Side-chain swaps in a minibinder against a predicted Clostridia nucleotidyltransferase

The target was a predicted nucleotidyltransferase from Clostridia, or possibly one domain of it: MKEDILQKLKYFIKEIDQEYKIKLAYLFGSFARGEENDQSDSDIAICFMEEYSSFDDVMIRGDLIERGKETLKRKVDILNLDKAPISLKYIVVQQGIILKDNNERATFESLVLREYFDFAYYAEKYNAAILESIKNDEYFGGNNG

The starting design was a 63-residue minibinder: SGLIEAVRAEYEEQRANLLAGFAEFVEENGGEVPAKILRNLKAELAQLKSEMEMVISIIEAQQ

The two are predicted to dock like this:
């Protein structure tokens, strides 16, 4: 990823922070993985200082998308990171490039990692229990219904 | 896998929440929706799907 684009993204975040108070922001997706092309969107994940209603969220994200397109001269996608699924939060934390830092970042990332690994553990534990039940029926000659 | 199925369930819950929030907005505003907001909702749904597919692909590569 070119440093020029990263500087434009940091400038963009600084400008919108004056209006929508941003706690943390990350660049993620193809840009963060170095897989971008001329058609790639800039994927930006934002933790806001405030919680916004569904109406305010739609209006703010729409405003940020339009302002980002003007600033970056390419399509921008905005993710409200606080409302994202835990699996997506995990990817952002693991692969993201910081655009705006905050003294709570380490705590935030630690909590995301713990929540994700709990999520992954219980997802696999439930699946294993289902497979074991099926296996036991098969080994005991399975009763035909 | 169980993790991939859990991630799919996350996606469906998020998609349902986004649509439900939009439906509440429409109802609170007398059924009127600015074209810009509808366009933004469609873009968000497409992005959510794309992000979920990325997550699943990453998990599949690790298994």

The site was mostly helical, with some strand and loop residues, and the binder lay across it with two helices. On helix 1, Leu3, Ala6 and Glu10 gathered around target Phe119, while Glu10 and Gln14 met the target stretch from Lys83 to Ser87 and Phe25 reached target Phe55. Helix 2 ran from target Met59, past the charged Arg61 and Asp77, to the hydrophobic Leu88 and Ile91.

All structures and outcomes here were computed, not measured, and real binding may differ. Each variant was built on the best design so far, the incumbent, and compared with it.

With E10F, the incumbent was predicted to remain by far the better binder. Binder Glu10 had rested against target Pro85 and Phe119 while hydrogen bonding to Ser87 and the backbone of Ile86 and Ser87. A phenyl ring cannot make those bonds, which probably mattered, although the variant could not be placed reliably enough to read its contacts.

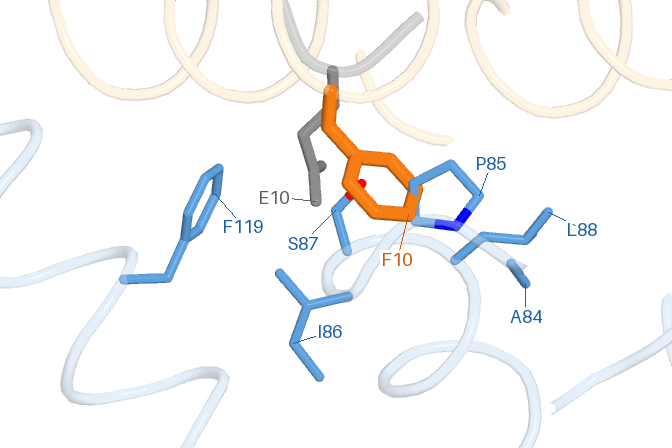
E10F laid onto the earlier design's pose, with the old side chain gray, the new one orange and target residues, including Pro85, Ile86, Ser87 and Phe119, blue. These views use one predicted model apiece and draw its polar contacts as dashes; some don't hold up in repeat predictions, and the text doesn't count them.

After E10S+E44R, the modelled binder held the target far more loosely than the incumbent did. No dependable pose emerged. Serine is probably too short for the bonds of binder Glu10, and arginine replaced the Glu44 salt bridge to target Arg61 with a potential repulsion. Their shares of the loss could not be separated.

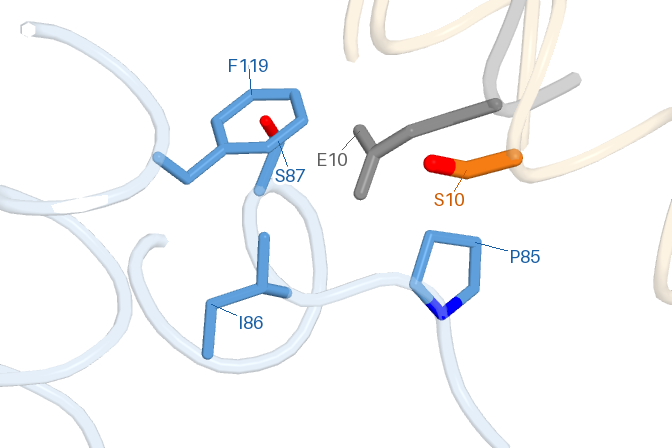
E10S beside target Pro85, Ile86, Ser87 and Phe119.

When the binder took on L3Q+E10R, its predicted engagement was severely impaired. Its placement was again uncertain. Binder Leu3 had covered target Phe119 and Ala120, a surface likely to suit glutamine less, while arginine put a hydrogen-bond donor where Glu10 had supplied an acceptor.

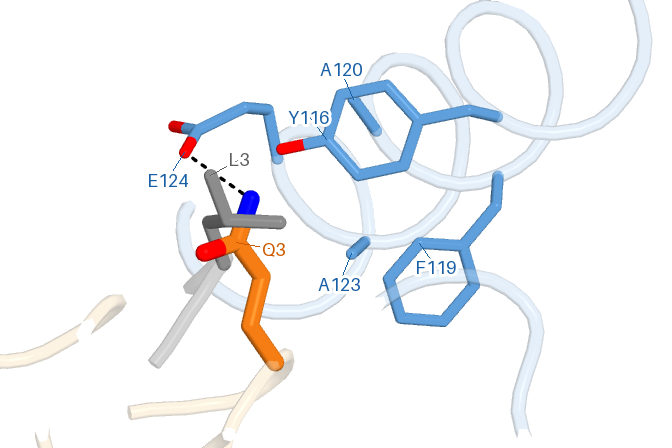
L3Q among target Tyr116, Phe119, Ala120, Ala123 and Glu124.

M54N+Q63K left the incumbent the better binder in the predictions. Binder Met54 had grazed target Gly29, Arg33, Leu88 and Ile91, whereas Asn54 made no lasting contact, and neither residue at loop position 63 engaged the target. Lost hydrophobic cover or asparagine's poor fit to helices might be responsible, but neither swap was tested alone.

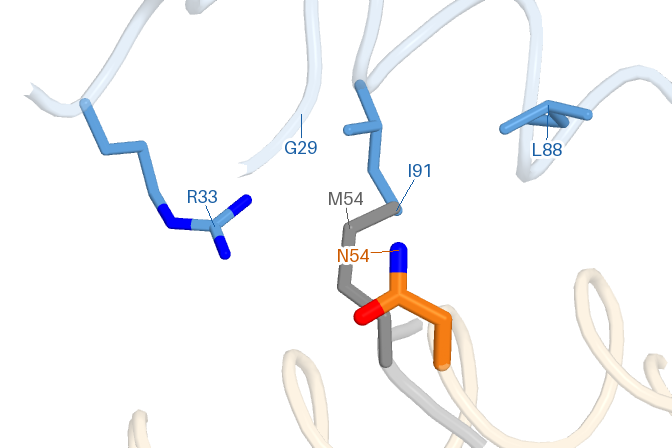
M54N near target Gly29, Arg33, Leu88 and Ile91.

After Q47I+M54F, the binder was expected to hold on about as tightly as the incumbent. Binder Phe54 settled against target Leu88 and Ile91, but Ile47 gave up the contact Gln47 had made with target Asp77. A gain and a loss may have cancelled, and the pair was not kept.

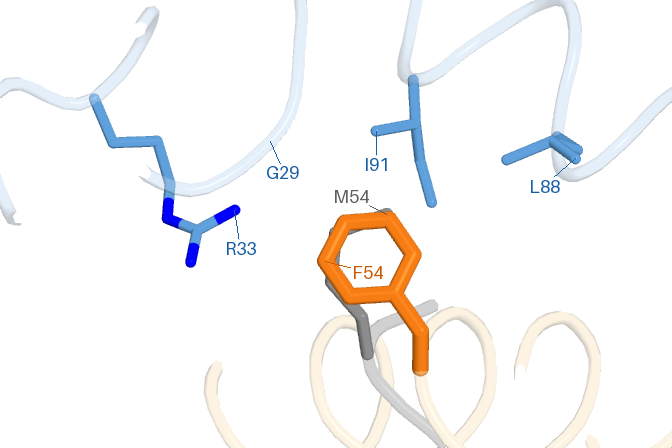
M54F near target Gly29, Arg33, Leu88 and Ile91.

With G2Y+I37R, computed engagement was preserved. Binder Tyr2 lay against target Glu124, Asn127 and Leu131, in a region glycine had hardly reached, while Arg37 lost the contact of Ile37 with target Met59. This too may have been an even trade, and the starting design stayed in place.

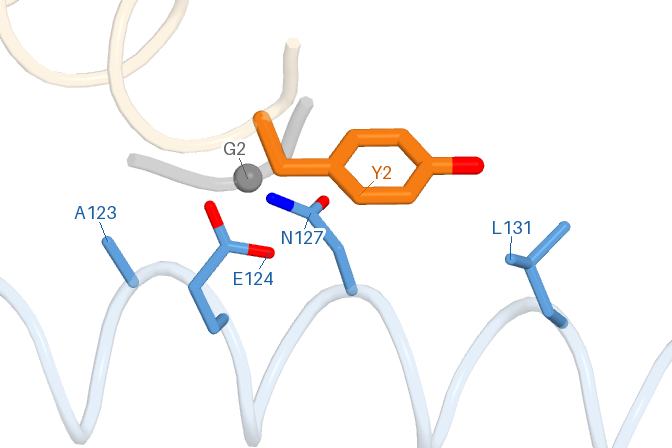
G2Y alongside target Ala123, Glu124, Asn127 and Leu131.

With Q47K, the incumbent was outperformed as a predicted binder. Binder Lys47 kept the packing against target Asp77 and added a salt bridge to it. It also came near the like charge of target Arg61, but pairing with the acid apparently outweighed that cost. This variant became the incumbent.

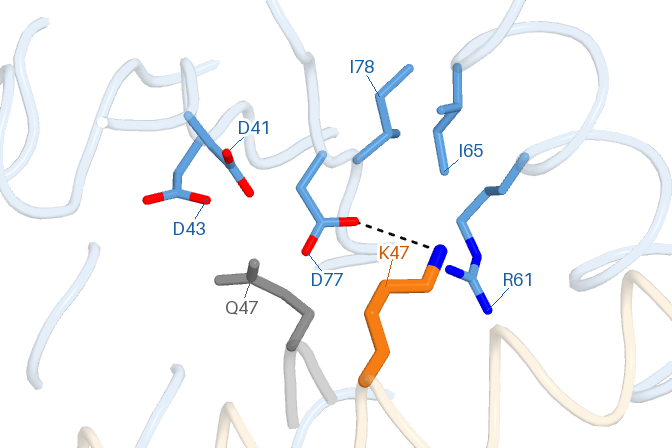
Q47K among target Asp41, Asp43, Arg61 and Asp77.

After E51Y, the modelled hold was about as tight as the incumbent's. Binder Glu51 had touched target Leu88 while sitting near the like charge of Asp77. Tyr51 reached target Phe28 and Leu79 as well as Leu88 and hydrogen bonded to Asp43. Binder Lys47 gained salt bridges to target Asp41 and Asp43 and moved clear of Arg61, while binder Val55 lost target Ile91. The contacts did not explain why this richer interface brought no gain, and the variant was set aside.

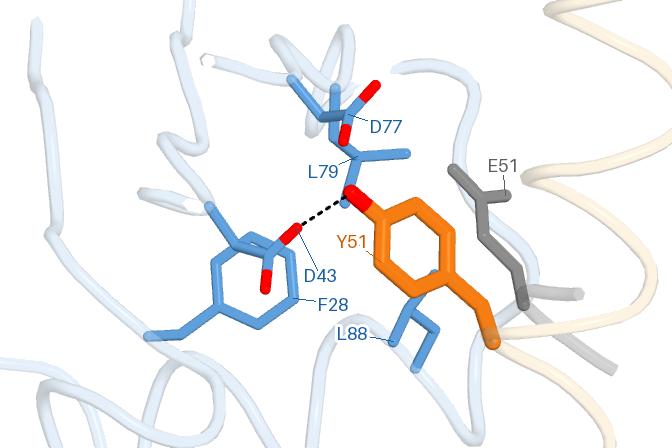
E51Y with target Phe28, Asp43, Asp77, Leu79 and Leu88.

When the binder took on I37P+E51Y, its predicted engagement was enhanced. Binder Pro37 touched target Phe55 and Met59, just as isoleucine had. Tyr51 again removed the like-charge pairing, lay against target Phe28, Asp43 and Leu88 and hydrogen bonded to Asp43, while binder Val55 again lost target Ile91. Since E51Y alone had made little difference, proline seemed to contribute, by itself or with the tyrosine, perhaps by stiffening the early part of helix 2. Both swaps were carried forward.

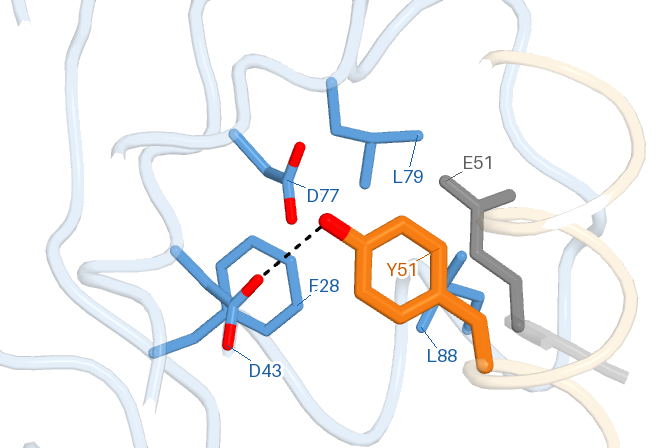
E51Y, made together with I37P, facing target Phe28, Asp43, Asp77, Leu79 and Leu88.

With K47R+V55I, the new incumbent was matched in predicted binding. Binder Arg47 reproduced the salt bridge to target Asp77 and the closeness to Arg61, and Ile55 met target Ser87 and Leu88 as valine had. Binder Tyr51 lost its packing against target Asp43. These conservative swaps seemed to do much the same jobs and were not adopted.

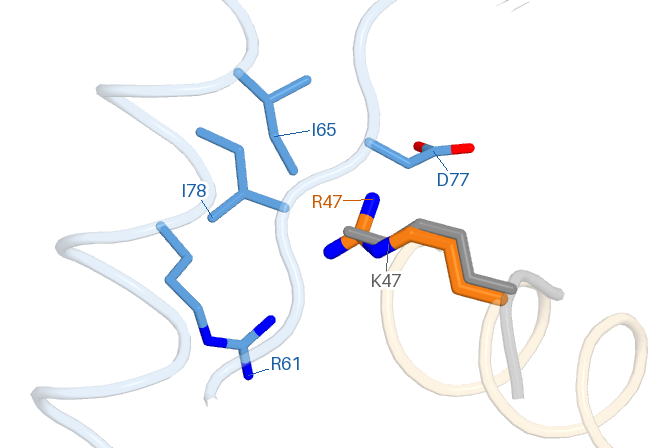
K47R next to target Arg61, Ile65, Asp77 and Ile78.

After G2S, the expected grip on the target was about the same as the incumbent's. Binder Ser2 hydrogen bonded to target Glu124 and touched Asn127, but the backbone bond between binder Leu3 and target Glu124 disappeared. One polar contact apparently stood in for another, and glycine stayed.

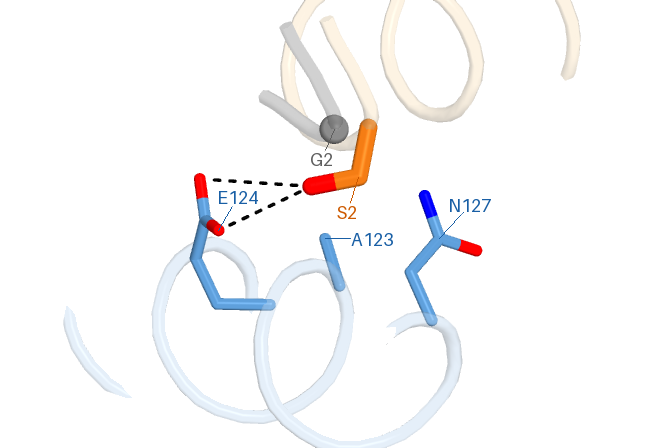
G2S beside target Ala123, Glu124 and Asn127.

F25W likewise preserved the binder's computed engagement. On helix 1, Trp25 leaned on target Phe55 as phenylalanine had, and binder Phe22 joined that contact. The smaller ring was apparently sufficient, and the incumbent was unchanged.

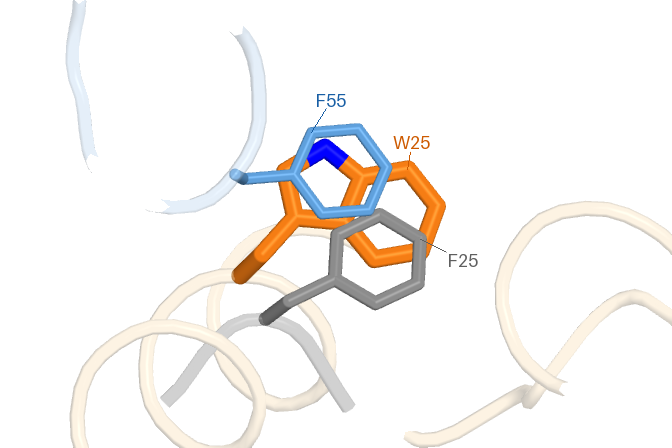
F25W with target Phe55.

Against E10I, the incumbent was predicted to be much the better binder. The variant had no trustworthy pose. Isoleucine could in principle offer a hydrophobic surface to target Pro85 and Phe119, but it has nothing to bond with Ile86 and Ser87, again suggesting that binder position 10 needed more than packing.

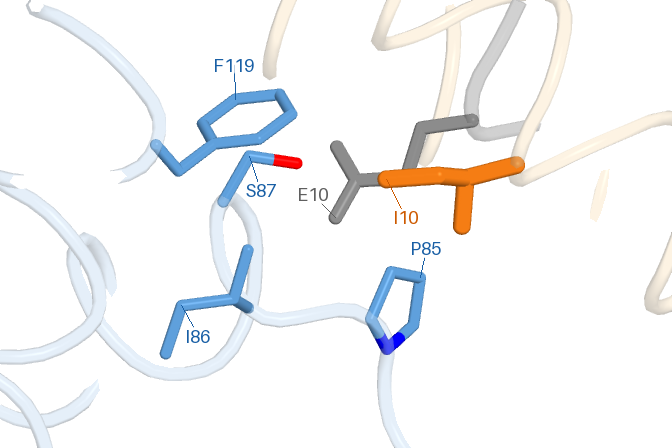
E10I beside target Pro85, Ile86, Ser87 and Phe119.

After L18Y+E44V, the modelled binder held on more tightly than the incumbent. Binder Leu18 had only brushed target Val58, whereas Tyr18 sat against it and hydrogen bonded to target Asp57 and Arg61. On helix 2, Val44 exchanged the salt bridge for packing against target Val58 and Arg61. Binder Asn40 shifted from target Met59 to Val58, binder Leu41 joined it there, and binder Phe22 met target Phe55. A closer fit around target Val58 plausibly explained the gain, though neither swap could be credited alone. Both entered the incumbent.

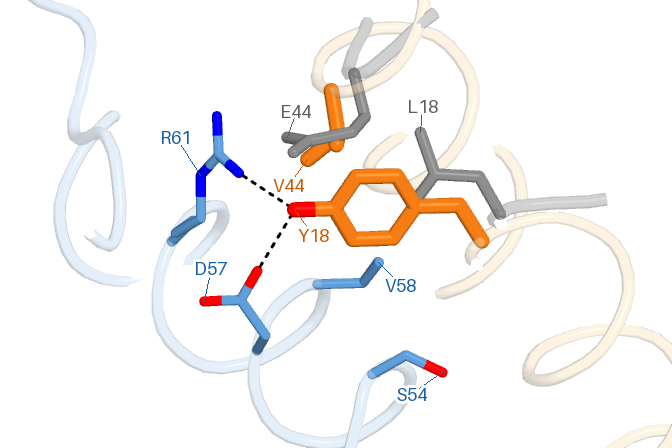
L18Y+E44V around target Ser54, Asp57, Val58 and Arg61.

When the binder took on K36E+R39G, its predicted engagement was essentially unchanged. On helix 2, Glu36 rested on target Met59, which lysine had only skimmed, and Gly39 lost arginine's faint contact with target Glu66. Both positions seemed peripheral, and neither swap was retained.

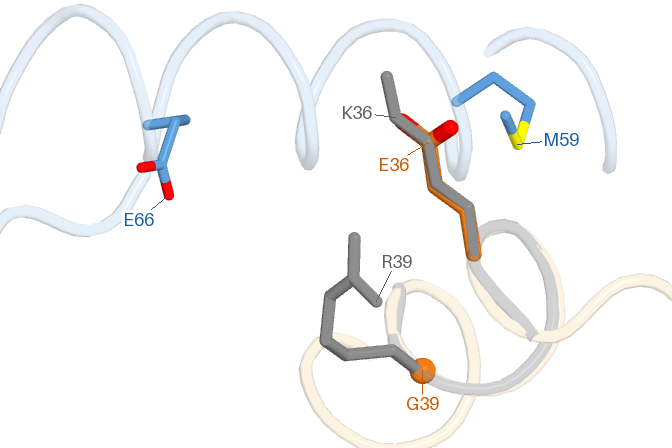
K36E+R39G near target Met59 and Glu66.

L3V+Y18P left the incumbent ahead in computed binding. Binder Val3 kept target Ala120 and Glu124 but no longer reached Phe119. Pro18 lost the hydrogen bonds to target Asp57 and Arg61 and only grazed Ser54 and Val58. Binder Phe22, Tyr51 and Met52 also lost some packing, and new contacts from binder Tyr11, Asn17 and Lys36 evidently did not compensate. Proline in the middle of helix 1 may have distorted it, though the shorter residue at position 3 could share the blame.

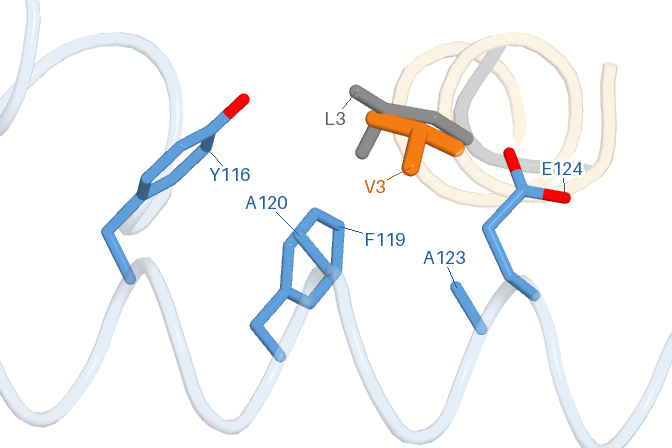
L3V among target Tyr116, Phe119, Ala120, Ala123 and Glu124.

After L3G+E10Q, the binder was expected to hold on far more loosely than the incumbent. Binder Gly3 gave up leucine's contacts with target Phe119, Ala120 and Glu124, and scarcely reached Ala123. Gln10 still met target Pro85 and Phe119 and bonded to Ser87, but lost the bonds to the backbone of Ile86 and Ser87. Backbone NH groups often favor a carboxylate over an amide, which may explain part of a loss that also involved removing the leucine.

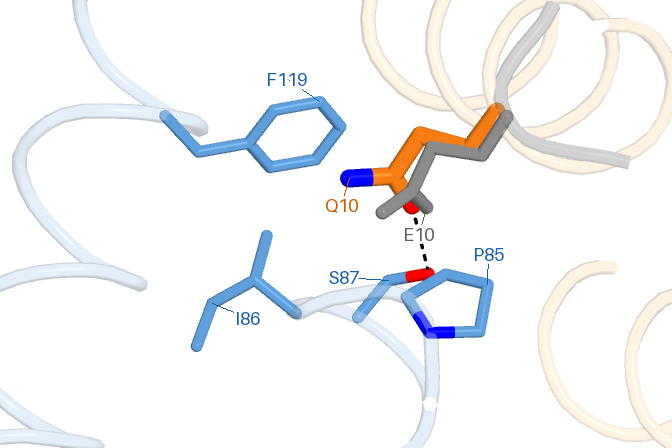
E10Q beside target Pro85, Ile86, Ser87 and Phe119.

With M52V, predicted engagement was impaired. Binder Met52 had stretched from helix 2 to target Pro85 and Leu88, whereas valine made no consistent contact. Binder Leu48 picked up target Pro85, but this apparently could not replace methionine's long, flexible side chain.

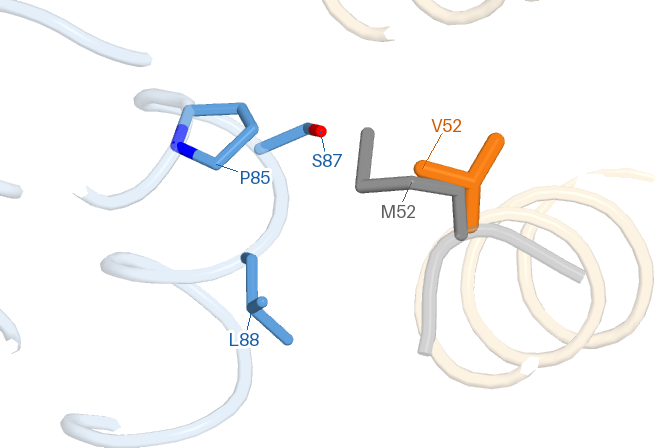
M52V near target Pro85, Ser87 and Leu88.

The best design overall carried L18Y+I37P+E44V+Q47K+E51Y. Its interface was modelled with confidence, and it was predicted to bind far better than the start.

Its sequence was: SGLIEAVRAEYEEQRANYLAGFAEFVEENGGEVPAKPLRNLKAVLAKLKSYMEMVISIIEAQQ

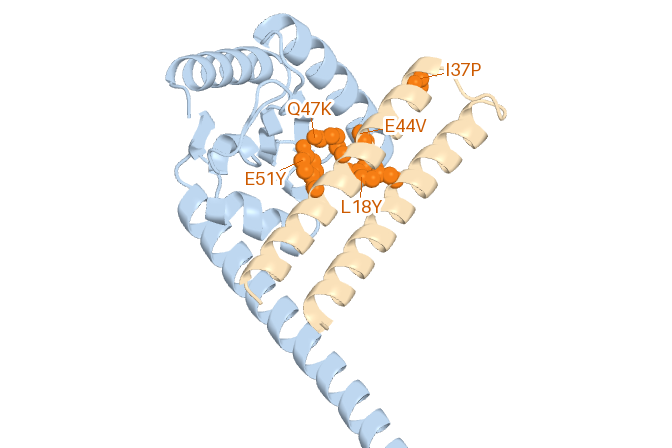
The whole final complex, with the target pale blue, the binder pale orange and the side chains that differ from the start as orange spheres.

Above all, the predictions favored glutamate at binder position 10, bonded to the backbone of target Ile86 and Ser87. Every variant that replaced it fared far worse, including the single swaps to phenylalanine and isoleucine. Nearby, they favored hydrophobic side chains with enough reach: binder Met52 against target Pro85 and Leu88 and, on the evidence of paired swaps only, binder Leu3 against target Phe119.

Elsewhere, the predictions favored a positive charge at binder position 47, facing target Asp41, Asp43 and Asp77. Binder Tyr18 and Val44 were favored as a pair around target Val58 and Arg61. So were binder Pro37, against target Phe55 and Met59, and binder Tyr51, with its ring on target Phe28 and Leu88 and its hydroxyl by the aspartates. Variants with extra bulk at binder positions 2, 25, 54 or 55 brought no predicted gain. The changes to avoid in the binder were replacing Glu10, shortening Met52 to valine and, less certainly, trimming Leu3, putting proline at position 18 or making position 54 small and polar.